# A nanobody on glycine cleavage system protein H: a notebook of interface mutations

Target, glycine cleavage system protein H from Chloroflexota (possibly one domain of it): MSNIQEFKIGADYYTIPADRFYGREDHMWALYDHATGNVTIGMDALGLAALGDLAYVSLQPVGTTVSRGETLGTLEAAKMTGDLTSPISGEIVERNDLTIRNPALVNEETYTNGWLVIIKPSDWESESKQLVSTDELPVWVESELTRYRQQGWID
Starting binder, a nanobody of 126 residues: EVQLVESGGGLVQAGDSLRLSCTASGRTFNIYSMAWFRQAPGKEREFVSVIRWSSGSTDYADSVRGRFSISADSAKNTVYLQMNSLKPEDTAVYYCAVYRIYYDDSGDYLIVEEHWGQGTQVTVSS

The two are predicted to dock like this:
């Protein structure tokens, strides 16, 4: 018998876009649009892995002003309930009503059609410096995976 | 595909030392870190230690800090866990994990792969 065991783990265990910024603790991604100056917000895959399947999503209405760290809405998921925390300050100018009607869209397409809100930022230059940039992404992801497994939040 | 082979487990007495090793083979380029986890009967799997390949930096769970030491031989794609002053509560199956973290060819995506060994039993009698 061989002493070597083959483990099958896909090359896409986590496939994380490098075109956006990531909230260090809230696991909300922020994608800046140079054409409009607005920022699209969604949940990253690690945050979703900790939550499980979403059953309910509620989003603040268009026109709401939020500060970084304030709620964009609420969710109910298989493993917990909680708040959707804004990684930046600004005004919600668009929300994705499809995610309210079909919360599974967030789990299935979080980096594309599963976005949550678009924010007109009040201080993108300053606040983006507090987010995880492309250069930091490998270090941050490894650290967060280790922390999540130590806490028992993912399998 | 990455294959991990753990070795070095066994039955020892409290106060003894034991050295585990884990060797990665197959697709071993882009290893970012290697880690040890353990799982005692009826308990959740818990983090033990990690070593980052390029920097050599290490970290430890509080329960083992000062008693366990992680090291690597990058030429052999092997990580070691030196376990000193063993206690009955260290009894567990010890698992090796390797993390391959790299950008795809286009640079548009960070790929994160996690691979696990089958584990090696460590039993510490009082």
């Amino acid at each position: 018998m061989s002493n070597i065991q083959e483990f099958k783990i896909g090359a896409d265990y986590y496939t994380i876009p490098a075109d956006r910024f990531y909230g260090r603790e809230d696991h909300m991604w922020a994608l800046y649009d140079h054409a409009t100056g607005n920022v699209t917000i969604g949940m990253d895959a690690l945050g979703l892995a900790a939550l499980g399947d979403l059953a309910y999503v509620s989003l603040q209405p268009v026109g709401t002003t939020v500060s970084r760290g304030e709620t964009l809405g609420t969710l109910e998921a298989a493993k917990m309930t909680g708040d959707l925390t804004s990684p930046i300050s600004g005004e919600i100018v668009e929300r994705n009503d499809l995610t309210i009607r079909n919360p599974a869209l967030v789990n299935e397409e979080t980096y594309t059609n599963g976005w949550l809100v678009i924010i007109k930022p009040s201080d993108w230059e300053s606040e983006s410096k507090q987010l995880v940039s492309t250069d930091e992404l490998p270090v941050w992801v490894e650290s967060e995976l280790t922390r999540y497994r130590q806490q028992g939040w993912i399998d | 595909e990455v294959q991990l082979v753990e070795s070095g487990g066994g039955l020892v007495q409290a106060g003894d030392s034991l050295r585990l090793s884990c060797t990665a083979s197959g697709r071993t380029f882009n290893i970012y870190s290697m880690a040890w986890f353990r799982q005692a009967p009826g308990k959740e799997r818990e983090f033990v230690s990690v070593i980052r390949w390029s920097s050599g930096s290490t970290d430890y769970a509080d329960s083992v800090r000062g008693r366990f030491s992680i090291s690597a031989d990058s030429a052999k794609n092997t990580v070691y866990l030196q376990m000193n002053s063993l206690k009955p509560e260290d009894t567990a199956v010890y698992y090796c994990a390797v993390y391959r973290i790299y950008y795809d060819d286009s640079g548009d995506y960070l790929i994160v792969e996690e691979h696990w060994g089958q584990g090696t039993q460590v039993t510490v009698s009082s």

## The site

Protein H carries a lipoyl group that shuttles intermediates between the enzymes of glycine breakdown. Binder residues are numbered sequentially along the chain, not by an antibody scheme. Every effect below rests on how a structure prediction model scores the interface, so structures and outcomes alike are computed, not measured.

The site combines a target strand, Ala11 to Pro17, with helical residues between Thr134 and Gln150. In the starting model, the binder's CDR3 runs along the strand: the backbones of Asp108, Leu110 and Val112 hydrogen-bond with those of the target's Ala18, Ile16 and Tyr14. Leu110 also reaches the target's Leu137, Pro138 and Val141. On the helical side, Arg52 in CDR2 forms a salt bridge with the target's Glu142, and Glu114 in CDR3 forms one with the target's Arg149.

## CDR3 along the strand, and CDR1

The first step is Y109T, in CDR3. Tyr109 lies against the target's Thr15 and Pro17. Evaluated for its effect on binding to the target, Y109T gets an unfavorable predicted call, and the baseline stays as it is. Thr109 still touches Thr15 but loses Pro17, probably because the smaller side chain covers less surface.

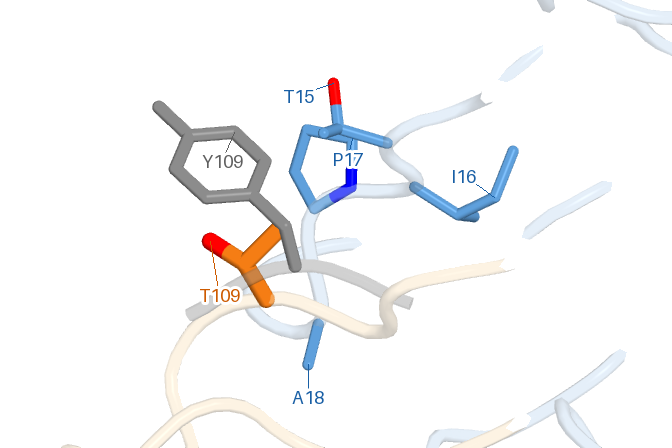
Close-up of Y109T, old side chain gray and new one orange, with the target's Thr15, Ile16, Pro17 and Ala18 in blue. Only one of the repeated predictions is pictured each time, with dashes for its possible hydrogen bonds; the text goes by what most predictions agree on, which may be fewer bonds.

The next step joins S33N in CDR1 with E113F in CDR3. Ser33 contacts and hydrogen-bonds to the target's Glu142; Glu113 only grazes the target's Tyr13. Against the target, the double variant is predicted to perform far worse than the baseline, which is kept. The model settles on no trustworthy placement, so the contacts cannot say which mutation matters.

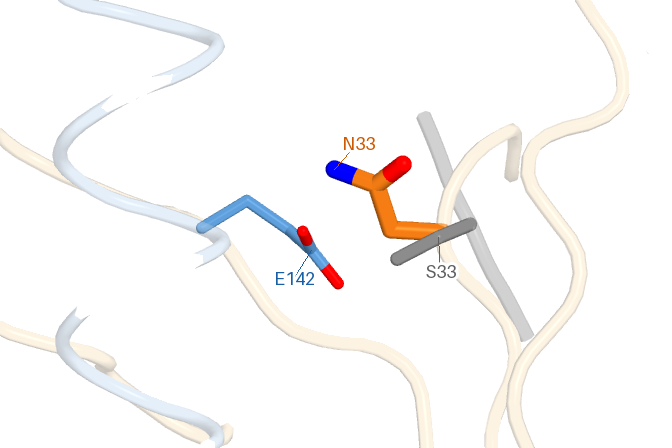
Close-up of S33N, the variant laid onto the earlier design's pose, with the target's Glu142.

G107T and D108E come together in the following step. Gly107 makes only slight contact with the target's Ala18, while Asp108 pairs with that residue backbone to backbone. Next to the baseline, this variant is predicted to bind the target worse, and it is set aside. The backbone pairing survives, but Thr107 has no steady contact and Glu108 brings its negative charge close to the target's Asp19. That repulsion may contribute, though the two mutations are not separated.

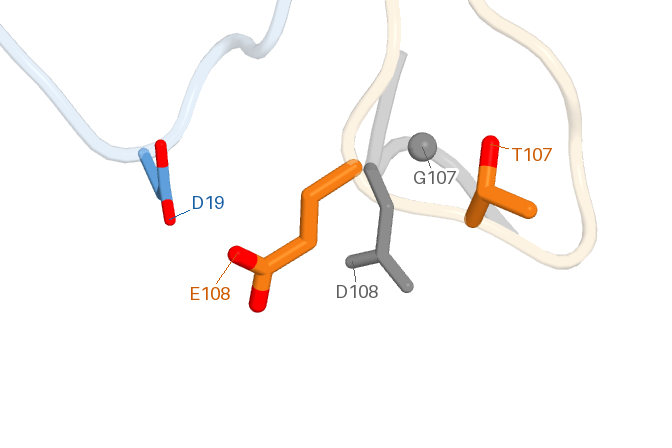
Close-up of G107T and D108E, with the target's Asp19.

## Leu110 and its neighbors

Now S33G, L110F and I111L are made at once. Ser33 bonds to the target's Glu142, Leu110 covers the target's Leu137, Pro138 and Val141, and Ile111 rests on the target's Thr15. With all three in place, predicted binding is far weaker than for the baseline, which carries on unchanged. No reliable pose emerges. Glycine has no side chain to replace serine's hydrogen bond, which may be part of the cost, but the three changes cannot be told apart.

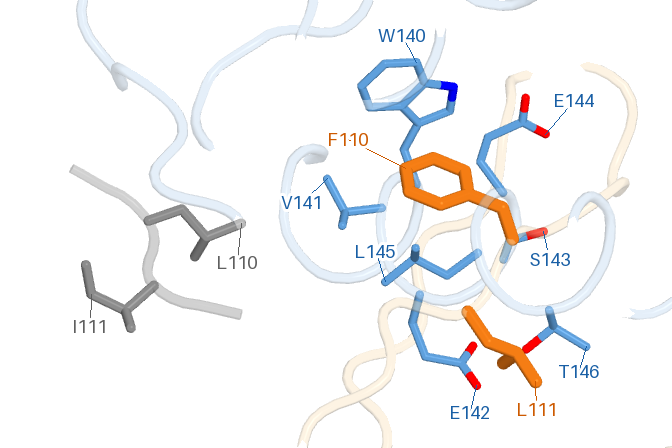
Close-up of L110F and I111L, the variant laid onto the earlier design's pose, with target residues Trp140 to Thr146.

Another triple follows: Y103S, L110M and E114Y. Tyr103 touches the target's Ala18, Thr134 and Pro138 and hydrogen-bonds to the backbone of Thr134; Leu110 sits as before; Glu114 holds its salt bridge with the target's Arg149. Evaluated for binding, the combination draws a strongly unfavorable predicted call, and the baseline stands. The pose is again uncertain. Tyr114 cannot supply the negative charge that paired with Arg149, one plausible loss among three mutations.

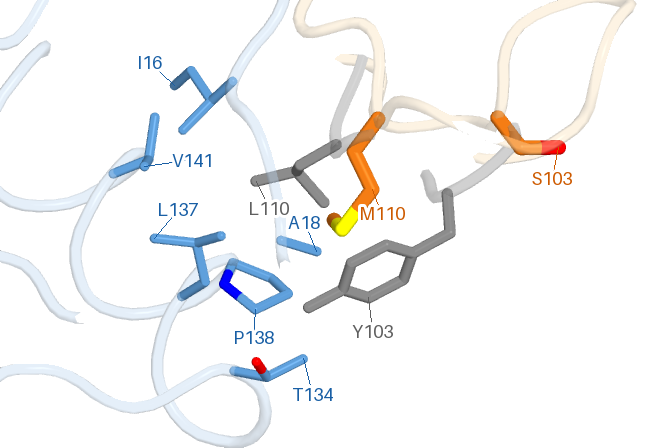
Close-up of Y103S and L110M, the variant laid onto the earlier design's pose, with the target's Ile16, Ala18, Thr134, Leu137, Pro138 and Val141.

L110I then tests position 110 alone, against the same contacts with the target's Leu137, Pro138 and Val141. Against the target, the variant is predicted to perform worse than the baseline, so leucine remains. Ile110 keeps the backbone pairing with Ile16 and the contacts with Leu137 and Pro138 but loses Val141, and the binder's Tyr103 loses Ala18. The differently branched side chain probably fills this greasy patch less well.

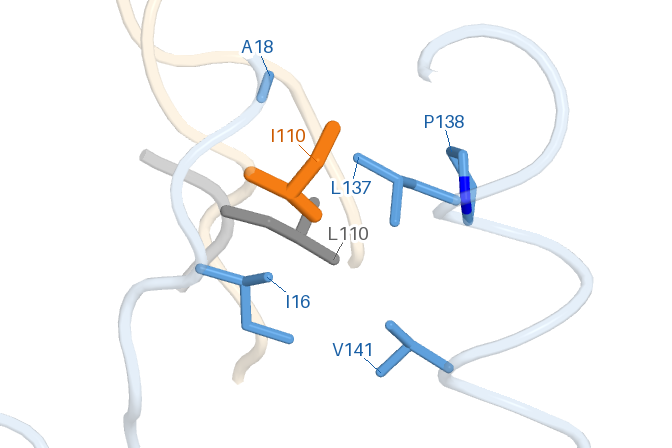
Close-up of L110I, with the target's Ile16, Ala18, Leu137, Pro138 and Val141.

## Position 109 and the start of CDR3

F29S in CDR1 is paired with Y109F in CDR3. Phe29 has no steady contact with the target; Tyr109 rests on Thr15 and Pro17. Next to the baseline, the variant is predicted to bind the target better, and both mutations are carried forward. Ser29 still touches nothing steadily, and Phe109 keeps both of tyrosine's contacts. An aromatic ring appears to suit this spot, but the contacts don't show where the gain comes from.

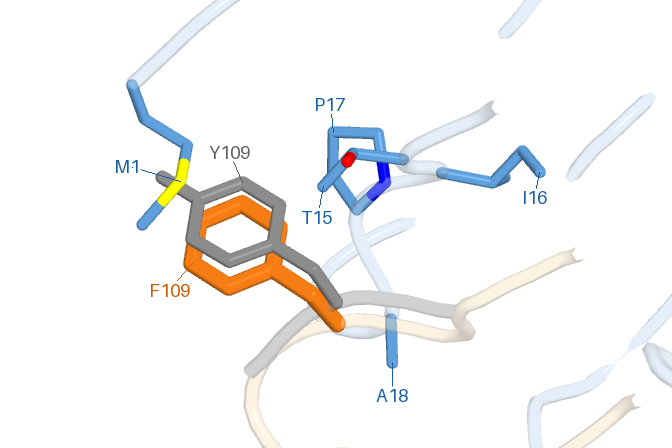
Close-up of Y109F, with the target's Met1, Thr15, Ile16, Pro17 and Ala18.

On that new baseline, Y99I, S106D and D108L are combined. Tyr99 hydrogen-bonds to the target's Arg149, Ser106 has no steady contact, and Asp108 pairs with the backbone of Ala18. With these mutations in place, predicted binding is far weaker than for the baseline, and none is kept. The placement is unreliable. Isoleucine's side chain cannot hydrogen-bond, a possible cost at position 99, though nothing isolates it.

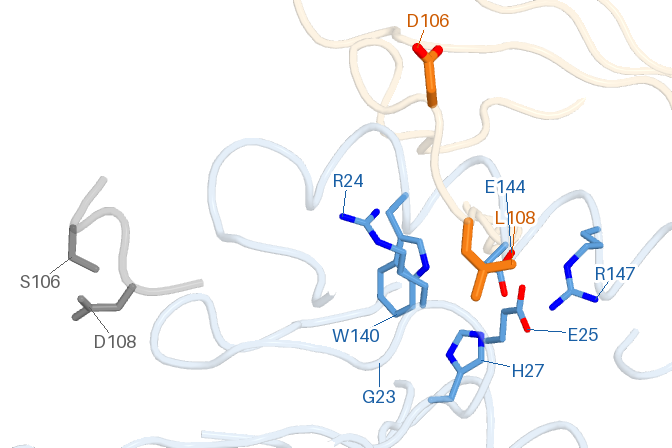
Close-up of S106D and D108L, the variant laid onto the earlier design's pose, with the target's Gly23, Arg24, Glu25, His27, Trp140, Glu144 and Arg147.

R100F is a single mutation in CDR3, where Arg100 has no steady contact with the target. Evaluated for its effect on binding, it earns a favorable predicted call and joins the baseline. Phe100 does not touch the target steadily either. Elsewhere, the binder's Asp59 gains the target's Thr146 and Glu114 gains a hydrogen bond to Tyr14, while Tyr32 loses Pro138 and Val139 and Ser33 loses its hydrogen bond to Glu142. This mixed exchange does not clearly explain the gain.

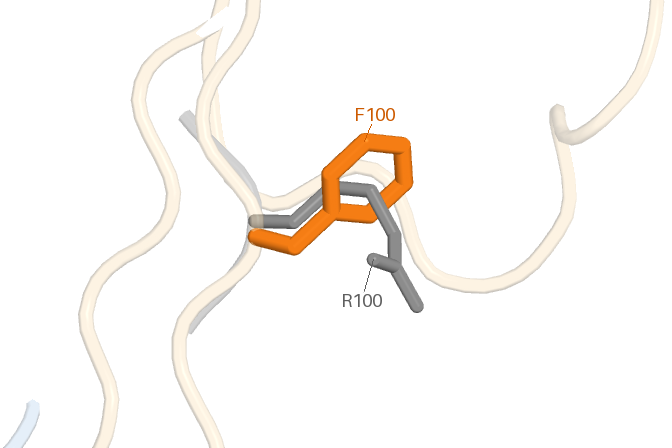
Close-up of R100F, with no target residue near enough to be drawn.

Next, Y99T is joined by F109L. Tyr99 bonds to the target's Arg149, and Phe109 covers Thr15 and Pro17. Against the target, the pair is predicted to perform far worse than the baseline, which is retained. Thr99 loses steady contact, while Leu109 still reaches Thr15 and Pro17. The binder's Ile111 drops Thr15, and Glu114 drops its hydrogen bond to Tyr14. The shorter side chain at 99 may no longer reach the target, but leucine's share in the loss is unresolved.

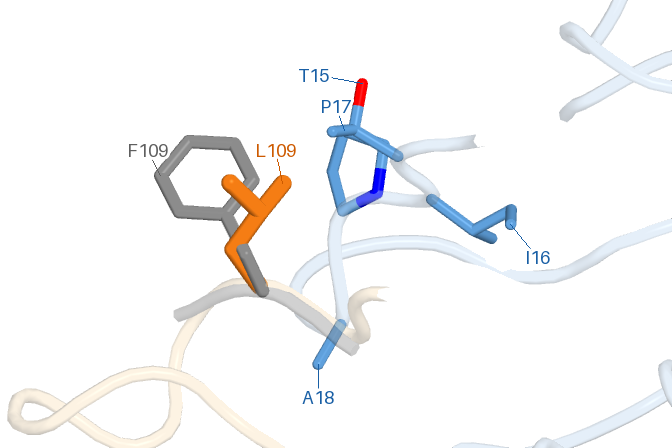
Close-up of F109L, with the target's Thr15, Ile16, Pro17 and Ala18.

Y99Q, Y102D and F109Y are introduced together. Tyr99 and Phe109 have the contacts just described; Tyr102 has none that is steady. Next to the baseline, the triple variant is predicted to bind the target better, and all three mutations are carried forward. Gln99 makes light contact with the target's Glu142, Leu145 and Arg149, Asp102 stays clear of the target, and Tyr109 keeps Thr15 and Pro17. The binder's Arg45 also no longer sits close to the like-charged Arg149, a possible relief. Credit cannot be divided among the three.

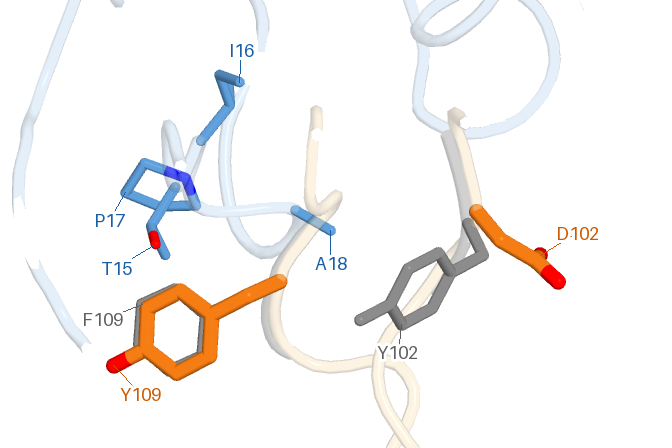
Close-up of Y102D and F109Y, with the target's Thr15, Ile16, Pro17 and Ala18.

## Gly107 and the CDR2 side

G107I alters the glycine that lightly meets the target's Ala18. With this mutation in place, predicted binding is far weaker than for the baseline, so glycine stays. Ile107 has no steady contact with the target. A bulky side chain may be poorly tolerated where glycine has none.

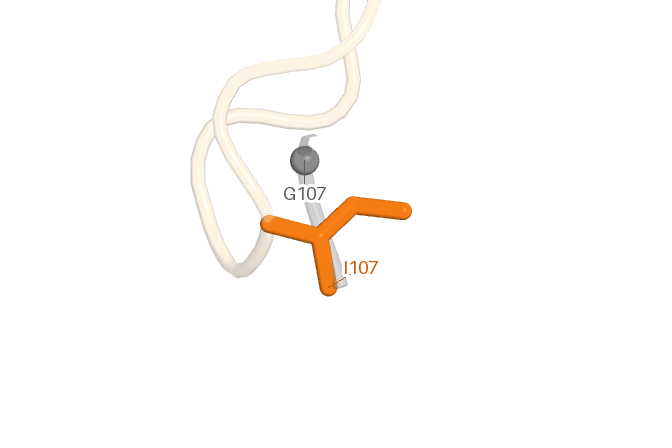
Close-up of G107I, the old binder laid onto the new pose, with no target residue near enough to be drawn.

V50A trims a CDR2 residue that just reaches the target's Glu142 and Thr146. Evaluated for binding, it receives a strongly unfavorable predicted call, and Val50 is retained. Ala50 makes no steady contact, as its smaller size would suggest, yet losing such light touches hardly accounts for so large a drop.

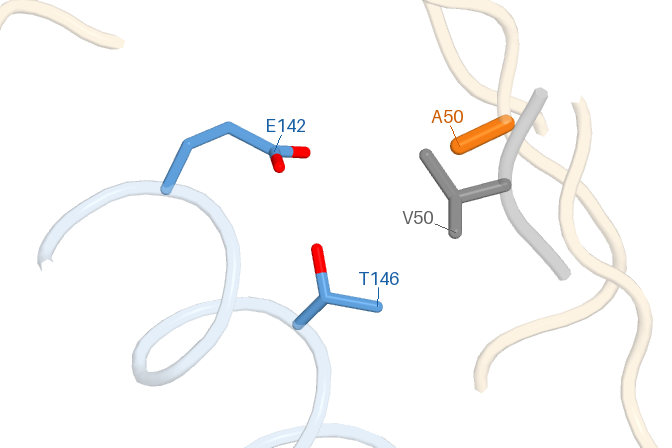
Close-up of V50A, with the target's Glu142 and Thr146.

## CDR3 and CDR2 against the helical residues

Q99R, I101L and L110F form the next combination. Gln99 lightly touches the target's Glu142, Leu145 and Arg149; Ile101 lies on Pro138 and Glu142; Leu110 covers Leu137, Pro138 and Val141. Against the target, the triple is predicted to perform far worse than the baseline, which is unchanged. No dependable pose is found. Arg99 would add positive charge near Arg149, a possible penalty that remains entangled with the other two mutations.

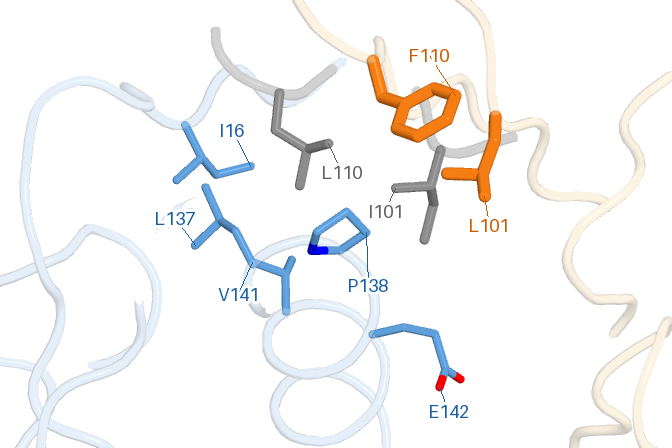
Close-up of I101L and L110F, the variant laid onto the earlier design's pose, with the target's Ile16, Leu137, Pro138, Val141 and Glu142.

R52F, Q99Y and Y109F are then tried together. Arg52 holds its salt bridge with the target's Glu142, Gln99 touches the helical side lightly, and Tyr109 covers Thr15 and Pro17. Next to the baseline, this variant is predicted to bind the target far worse, and it is dropped. Phe52 only brushes Glu142, Tyr99 now rests on that residue, and Phe109 keeps its contacts. The binder's Phe47 also loses Arg149 and Gln150. Losing arginine's charge opposite Glu142 is a likely cost, though not an isolated one.

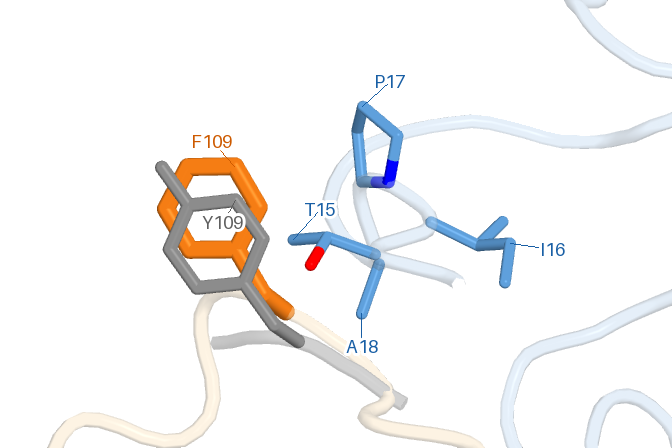
Close-up of Y109F, with the target's Thr15, Ile16, Pro17 and Ala18.

## Glu114 and Tyr109

E114D shortens an acidic side chain that hydrogen-bonds to the target's Tyr14 and forms a salt bridge with Arg149; the residue also pairs with Asp12 through the backbone. With E114D in place, predicted binding is weaker than for the baseline, and glutamate stays. Asp114 keeps the salt bridge and the backbone pairing but loses Tyr14, probably because it is shorter.

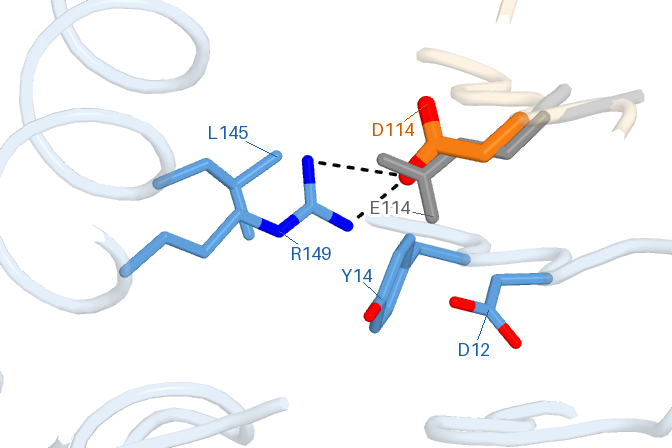
Close-up of E114D, with the target's Asp12, Tyr14, Leu145 and Arg149.

Y109L returns to the residue resting on Thr15 and Pro17, this time alone. Evaluated for its effect on binding, it gets a strongly unfavorable predicted call, and Tyr109 is kept. The model no longer places the binder with confidence. Leucine is greasy but lacks an aromatic ring, which may be what this position needs.

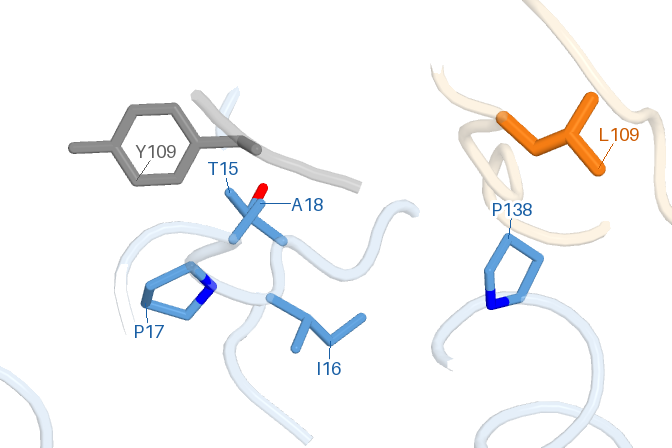
Close-up of Y109L, the variant laid onto the earlier design's pose, with the target's Thr15, Ile16, Pro17, Ala18 and Pro138.

The best design overall is therefore the baseline set by Y99Q, Y102D and F109Y. It differs from the start by F29S, Y99Q, R100F and Y102D, with Tyr109 restored, and is predicted to bind far better than the starting design.

Best design: EVQLVESGGGLVQAGDSLRLSCTASGRTSNIYSMAWFRQAPGKEREFVSVIRWSSGSTDYADSVRGRFSISADSAKNTVYLQMNSLKPEDTAVYYCAVQFIDYDDSGDYLIVEEHWGQGTQVTVSS

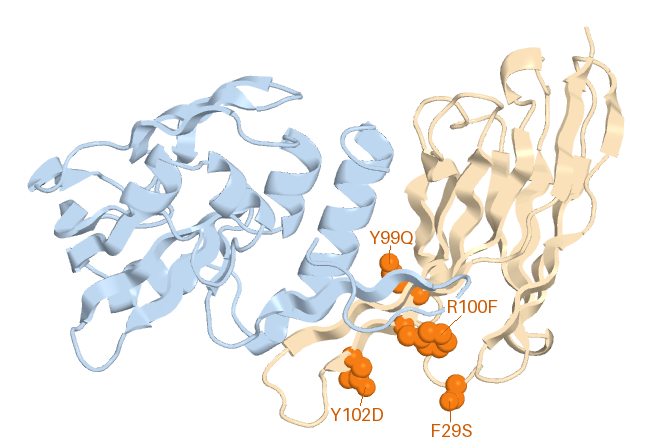
The whole final complex, target pale blue and binder pale orange, with the side chains that differ from the start as orange spheres.

## What this target wants from a binder

The predictions favor a CDR3 that pairs with the target's strand through its backbone while its side chains reach the helical residues. Position 109 wants an aromatic ring over Thr15 and Pro17: threonine and leucine each do worse alone, while tyrosine and phenylalanine are never compared in isolation. Position 110 wants leucine against Leu137, Pro138 and Val141. Isoleucine alone is worse; phenylalanine and methionine fail only in company.

Position 114 favors glutamate, long enough to reach both Tyr14 and Arg149. Arg52, opposite Glu142, and Tyr103, against Ala18, Thr134 and Pro138, look worth keeping, but their replacements are tested only in combinations. Gly107 and Val50 are best left alone, since isoleucine and alanine there each cost heavily.

Residues without steady contact can matter too: R100F helps by itself, for reasons the contacts leave open. Glutamine at 99 belongs to a favorable group, but its own share is unknown. What to avoid is bulk at 107, a shortened side chain at 114 and, more tentatively, extra negative charge near Asp19 or positive charge near Arg149.